# Side-chain replacements in a minibinder against a DUF4365 protein

The target was a DUF4365 domain-containing protein from the Bacillus cereus group. Its site combined a largely hydrophobic helical surface with neighbouring strands and loops bearing polar, charged and nonpolar side chains.

Target sequence: MSKIESVYWGTGFEYIVMGDFLTRGYEAQKLVPDFGYDILVTNKLKLLNQKHEEPFQYYIQVKSRLVLKEFDNGIINFYIESDFFDKLINDTNGILVCCYVSGRILKDSWSSDPTDGVDWNAMGLAKVIQEINKSIYHKYQLENHIWLNNCDLKYLHENNYTFKKFLHEGISYTGIKTNYLTNEIINCNNEGHYINPTRHDFVHLTDNLGWRHDGLFL

Starting minibinder, 93 residues: MTKKQKKEKKKQLLLIRVALAYVVINAKANPPMPKEEALEQHKNIIKKVLGDELGEELLSNISDESLMDVDKKDESAEKFVEEKFEKEEDEEE

All structures and effects on binding were computed rather than measured, and may be mistaken. Each mutant was made from, and compared with, the working design, meaning the best binder up to that point.

## Binder helix 1 and the target's helical surface

The pair p.Ala21Lys + p.Lys73Glu was predicted to be harmful. Binder Ala21, in helix 1, had nestled against target Val128 and Ile129, while binder Lys73, in helix 5, had only grazed target Leu125. The mutant could not be placed reliably. Lysine may have been too long and polar for that patch, but its effect was not isolated.

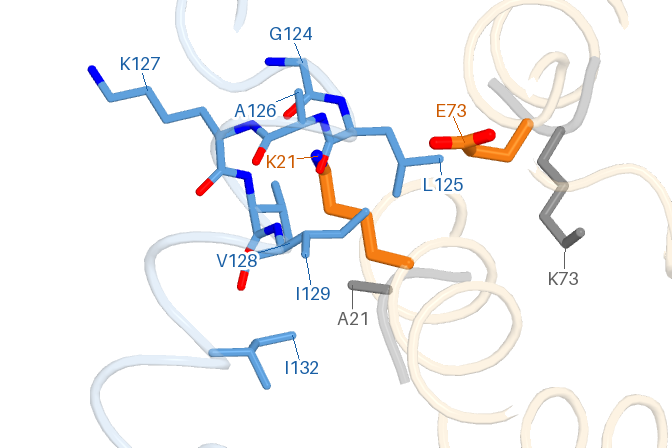
Binder p.Ala21Lys + p.Lys73Glu laid onto the earlier pose near target Leu125, Val128 and Ile129, with old side chains gray, new ones orange and target residues blue. Only one of the repeated predictions is pictured each time, with dashes for its possible hydrogen bonds; the text counts only contacts that most of the models share.

With p.Ile25Asp, predicted binding was reduced. Binder Ile25 in helix 1 had rested among target Ile129, Ile132, Asn133 and Ile136, and aspartate left the pose uncertain. Burying a carboxylate among isoleucines was probably costly.

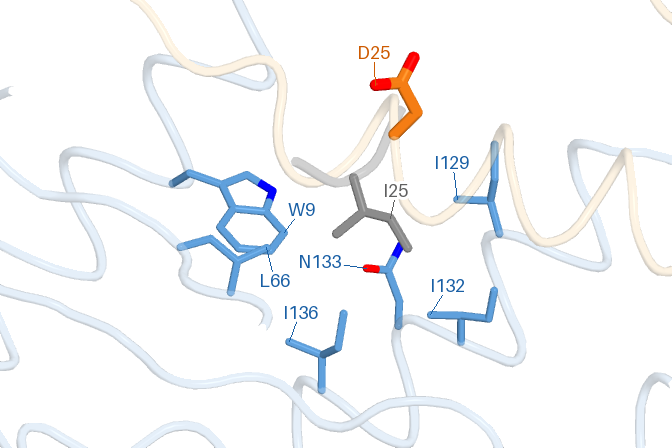
Binder p.Ile25Asp laid onto the earlier pose beside target Ile129, Ile132 and Ile136.

The p.Val18Ser mutant scored below the working design. Binder Val18, also in helix 1, had contacted target Trp110 and Ile132. No dependable pose emerged with serine, whose small, polar side chain likely covered this hydrophobic surface poorly.

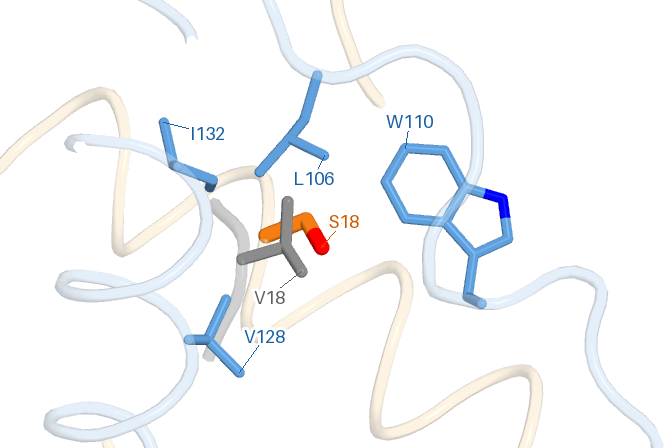
Binder p.Val18Ser with target Trp110, Val128 and Ile132.

Combining p.Leu14Gly + p.Val23Ala in helix 1 improved predicted binding. Binder Leu14 had leaned on target Trp120, whereas glycine only brushed target Asn121; binder position 23 had no steady contact in either form. Binder Arg17 and Asp74 gained hydrogen bonds to the backbones of target Met123 and Leu125, respectively. Less bulk may have let the binder settle differently, though neither replacement was tested alone. Both were carried forward.

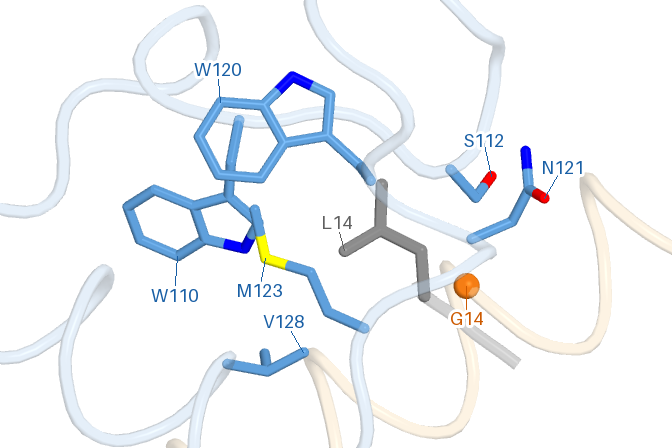
Binder p.Leu14Gly near target Trp120, Asn121 and Met123.

## Helix 1, the following loop and helix 5

The modelled interaction got much weaker with p.Asn30Lys + p.Asp74Ser. Binder Asn30, in the loop, had hydrogen-bonded to the backbone of target Leu66, as binder Asp74 in helix 5 had to that of target Leu125. The mutant had no reliable placement, perhaps because two separate polar anchors changed together.

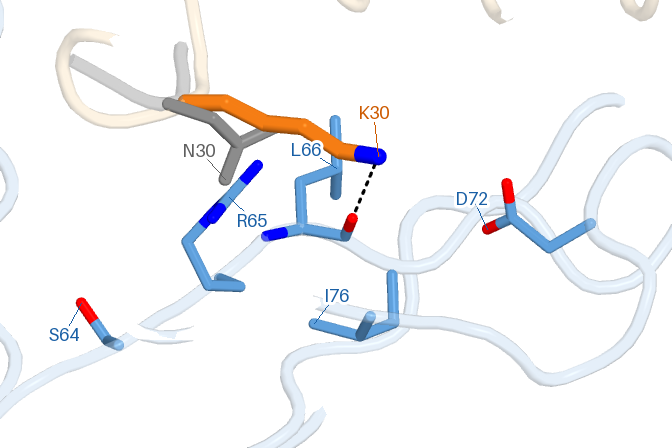
Binder p.Asn30Lys beside target Ser64, Arg65 and Leu66.

Replacement p.Ile25Arg was predicted to be harmful. Isoleucine's close packing gave way to glancing contacts with target Leu66, Ile132, Asn133 and Tyr140. Binder Tyr22 gained a hydrogen bond to the backbone of target Leu106 but left target Phe71 and Trp110. Together with the aspartate result, this suggested that the patch preferred a hydrophobic side chain to either charge.

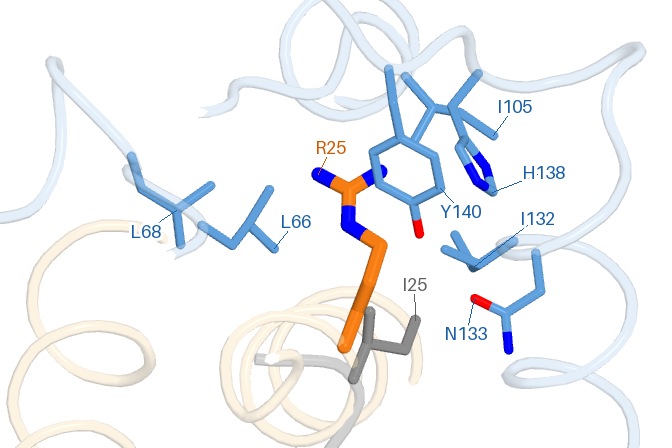
Binder p.Ile25Arg with target Leu66, Ile132, Asn133 and Tyr140.

For p.Lys10Leu + p.Asp74Ile, predicted binding was reduced. Binder position 10 in helix 1 traded packing against target Asn121 for a hydrogen bond through its own backbone. Binder Ile74, lacking a polar side chain, lost the hydrogen bond to target Leu125 and hardly reached it. That loss may have contributed, as may the hydrophobic contacts lost by binder Val18 and Tyr22.

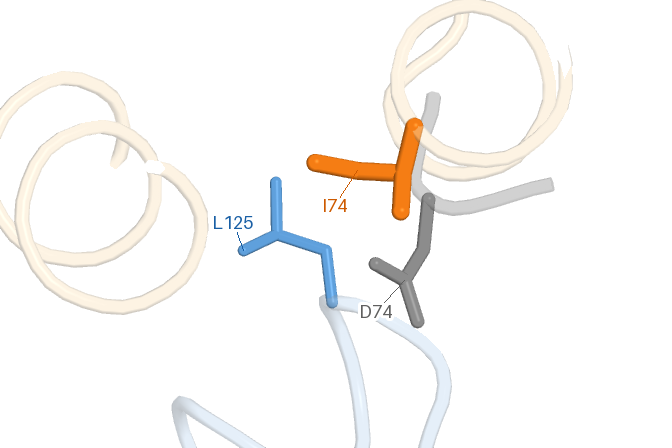
Binder p.Asp74Ile beside target Leu125, with the old binder laid onto the new pose.

## Around the target's strands and loops

Predicted binding was essentially unchanged by p.Ala29Thr. At the end of helix 1, threonine kept alanine's contact with target Leu66 and added target Trp9, while binder Tyr22 lost target Ile105. There seemed to be room for a slightly larger residue without clear benefit, and alanine stayed.

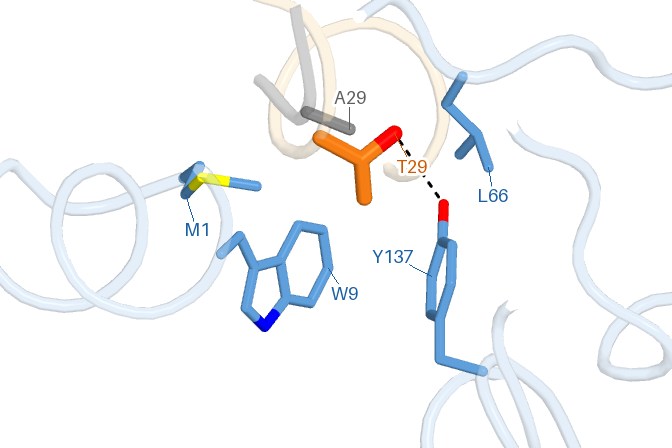
Binder p.Ala29Thr with target Trp9 and Leu66.

The modelled interaction got much stronger with p.Asn26Lys. Binder Asn26 in helix 1 had lain against target Leu68. Lysine kept that contact and reached target Asp72 to form a salt bridge; binder Pro32 also gained contact with target Tyr79. Lysine probably suited this spot because its hydrocarbon stem could cover the leucine while its charged tip met the acid. It entered the working design.

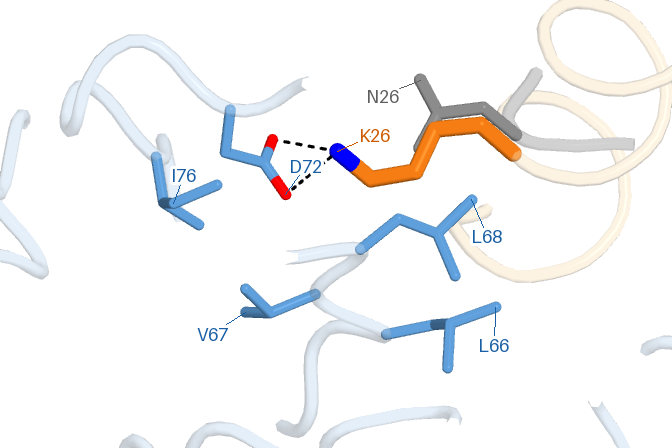
Binder p.Asn26Lys with target Leu68 and Asp72.

The p.Tyr22Ala + p.Asn30Met mutant scored far below the working design. Binder Tyr22 in helix 1 had spanned target Phe71, Ile105 and Ile132, and binder Asn30 had bonded to the backbone of target Leu66. No trustworthy pose remained. Losing either the aromatic ring or the amide could have been responsible.

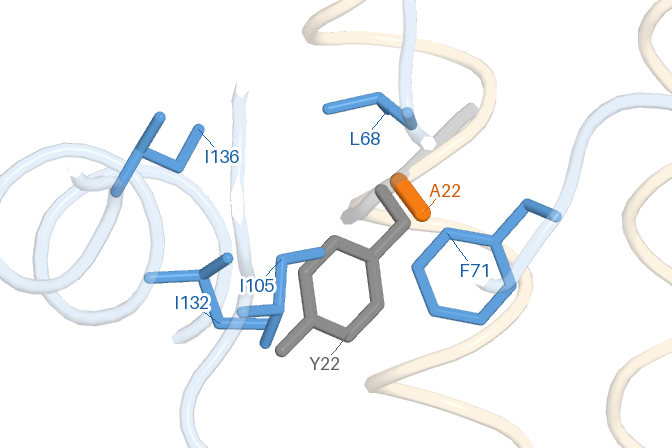
Binder p.Tyr22Ala among target Phe71, Ile105 and Ile132.

Together, p.Leu20Trp + p.Asn30Thr were predicted to be very harmful. In helix 1, tryptophan contacted target Leu125 as leucine had. Binder Thr30 still touched target Arg65 but lost both packing and hydrogen bonding with target Leu66, and binder Pro31 and Pro32 also lost contacts. Despite gains elsewhere, the loop seemed less well seated, although the tryptophan could not be ruled out as a cause.

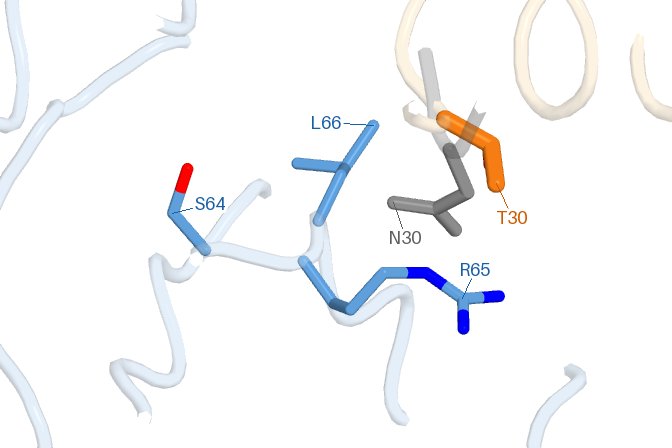
Binder p.Asn30Thr beside target Ser64, Arg65 and Leu66.

In helix 2, p.Asn44Trp was predicted to be harmless but no real help. Asparagine had touched target Asn73; tryptophan added target Asp72 and a hydrogen bond to the backbone of target Phe71. Contacts lost by binder Ala29, Pro32 and Pro34 may have offset these gains. The replacement was not kept.

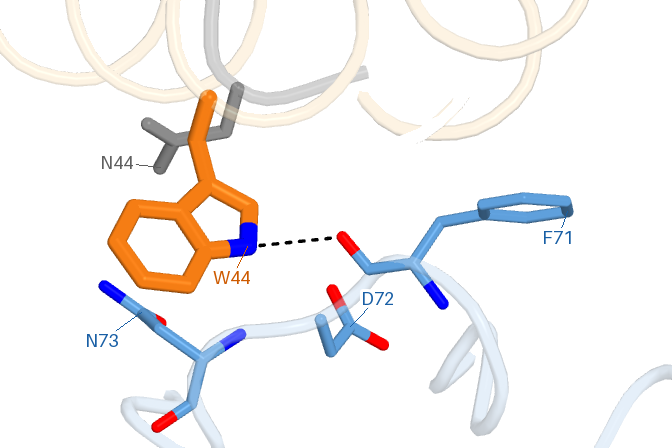
Binder p.Asn44Trp with target Phe71, Asp72 and Asn73.

Predicted binding was sharply reduced by p.Lys28Glu + p.Pro31Lys. Binder Lys28, late in helix 1, had touched target Met1, and the backbone of binder Pro31 had hydrogen-bonded to target Arg65. The mutant's placement was uncertain. Proline restricts backbone motion, so its removal may have loosened the loop, but this pair could not separate that from the charge reversal.

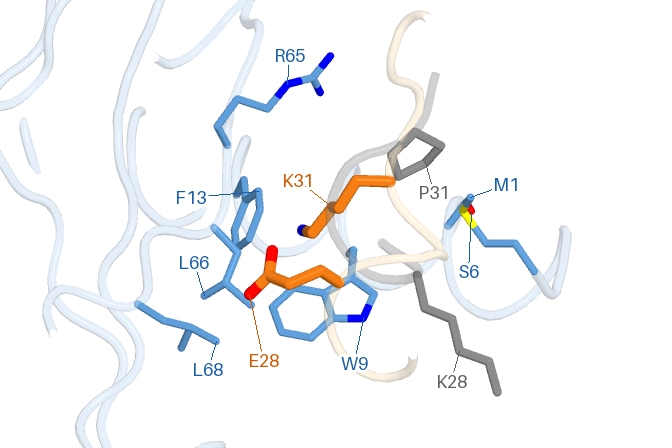
Binder p.Lys28Glu + p.Pro31Lys laid onto the earlier pose near target Met1, Ser6 and Arg65.

## The flanks of the hydrophobic surface

With p.Ala27Glu + p.Asp74Phe, the modelled interaction got much weaker. Binder position 27 in helix 1 made no steady target contact before or after. Binder Phe74 spread over target Gly124, Leu125 and Val128 without aspartate's hydrogen bond, while binder Leu20 and Lys73 lost target Leu125. The ring may have displaced them, though the glutamate's share was unknown.

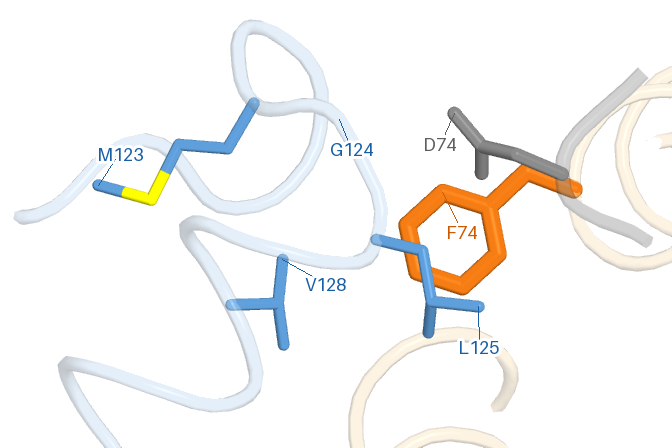
Binder p.Asp74Phe with target Gly124, Leu125 and Val128.

The p.Lys28Arg + p.Val49Ala mutant scored about level with the working design. Arginine touched target Met1 as lysine had. In helix 2, alanine retained valine's contact with target Phe71 but not Pro114, and binder Glu37 gained packing against target Tyr79. The pair appeared tolerated but was not adopted.

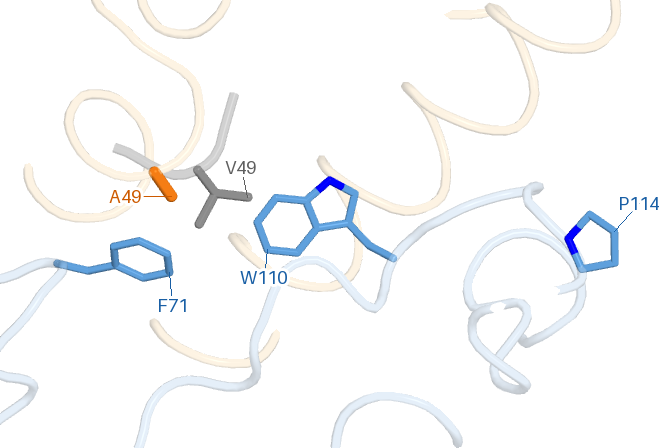
Binder p.Val49Ala near target Phe71, Trp110 and Pro114.

The combination p.Lys10Ala + p.Lys28Glu was predicted to be helpful. Both positions kept their target partners, Asn121 and Met1, so their own contacts did not explain the result. Elsewhere, binder Lys26 gained a hydrogen bond to the backbone of target Ile75, and binder Lys48 reached target Asn73. Both replacements were carried forward. Tolerance of binder Glu28 here suggested that p.Pro31Lys had been the greater liability earlier.

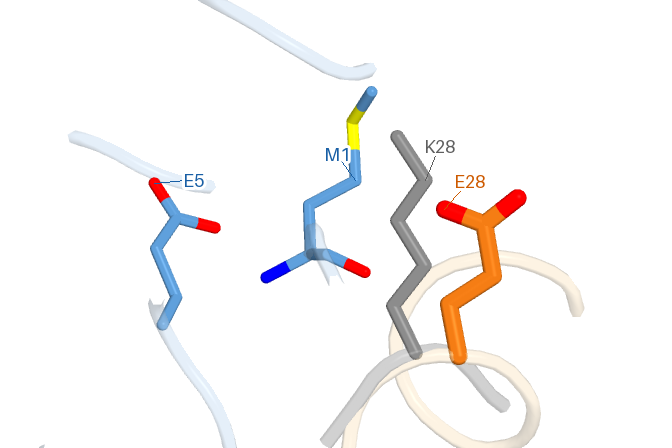
Binder p.Lys28Glu beside target Met1 and Glu5.

Introducing p.Arg17Phe + p.Glu28Asp greatly reduced predicted binding. Binder Arg17 in helix 1 had hydrogen-bonded to the backbones of target Asn121 and Met123; phenylalanine packed more broadly but could not supply those bonds. The shorter binder Asp28 only skimmed target Met1 and Ser6, and binder Lys26 and Gln41 lost their bonds to target Ile75. Extra packing apparently did not make up for the polar losses, though neither replacement was isolated.

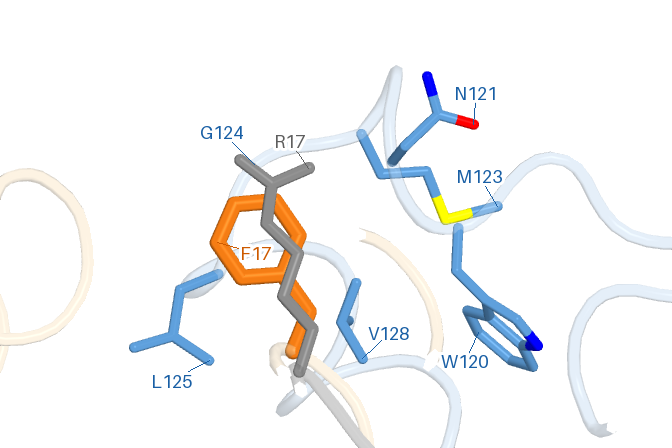
Binder p.Arg17Phe with target Asn121, Met123, Leu125 and Val128.

The p.Lys26Asn + p.Asp74Glu mutant scored far below the working design. The pose shifted, and binder Asn26 bonded to the backbone of target Leu66 in place of lysine's links to target Leu68, Asp72 and Ile75. Binder Glu74 lay against target Gly124 and Leu125 without aspartate's hydrogen bond. The earlier single replacement at binder position 26 made the lost salt bridge a likely contributor.

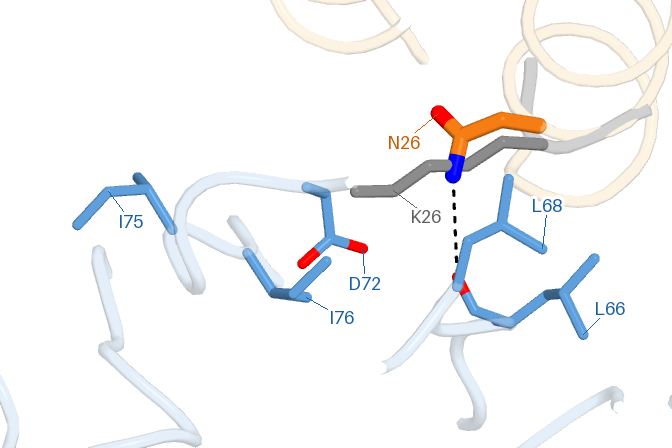
Binder p.Lys26Asn with target Leu66, Leu68, Asp72 and Ile75.

## The whole interface

The best design carried p.Lys10Ala + p.Leu14Gly + p.Val23Ala + p.Asn26Lys + p.Lys28Glu. It scored far above the start, and its interface was predicted with confidence.

Final sequence: MTKKQKKEKAKQLGLIRVALAYAVIKAEANPPMPKEEALEQHKNIIKKVLGDELGEELLSNISDESLMDVDKKDESAEKFVEEKFEKEEDEEE

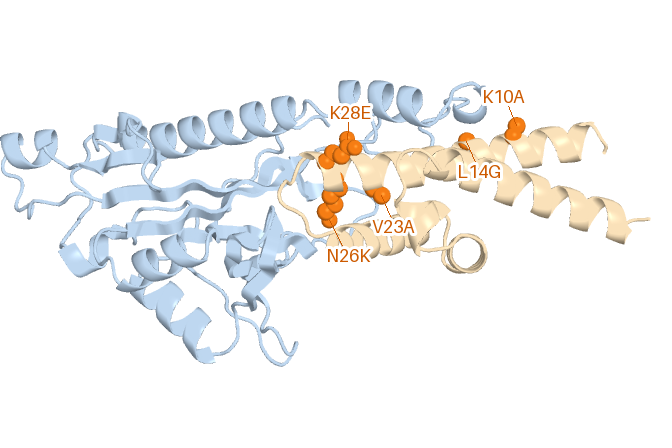
The final complex, with the target pale blue, the binder pale orange and side chains that differ from the start as orange spheres.

The predictions favored a hydrophobic face on binder helix 1: valine at 18, a small alanine at 21, aromatic tyrosine at 22 and isoleucine at 25, together covering target Phe71, Val128, Ile129, Ile132 and Ile136. Serine at binder position 18 and either charge at 25 were disfavored individually; the evidence at 21 and 22 came from pairs.

Around that face, the predictions favored well-placed polar groups, most clearly binder Lys26 opposite target Asp72. Paired replacements also supported keeping binder Arg17, Asn30 and Asp74 for their hydrogen bonds to the target backbone, and binder Pro31 in the loop. Small residues at binder positions 10, 14 and 23 and glutamate at 28 were favored in the pairs tested. The trade to avoid was giving up a polar anchor for hydrophobic bulk: every mutant that did so had weaker predicted binding, even when the new side chain touched more of the target.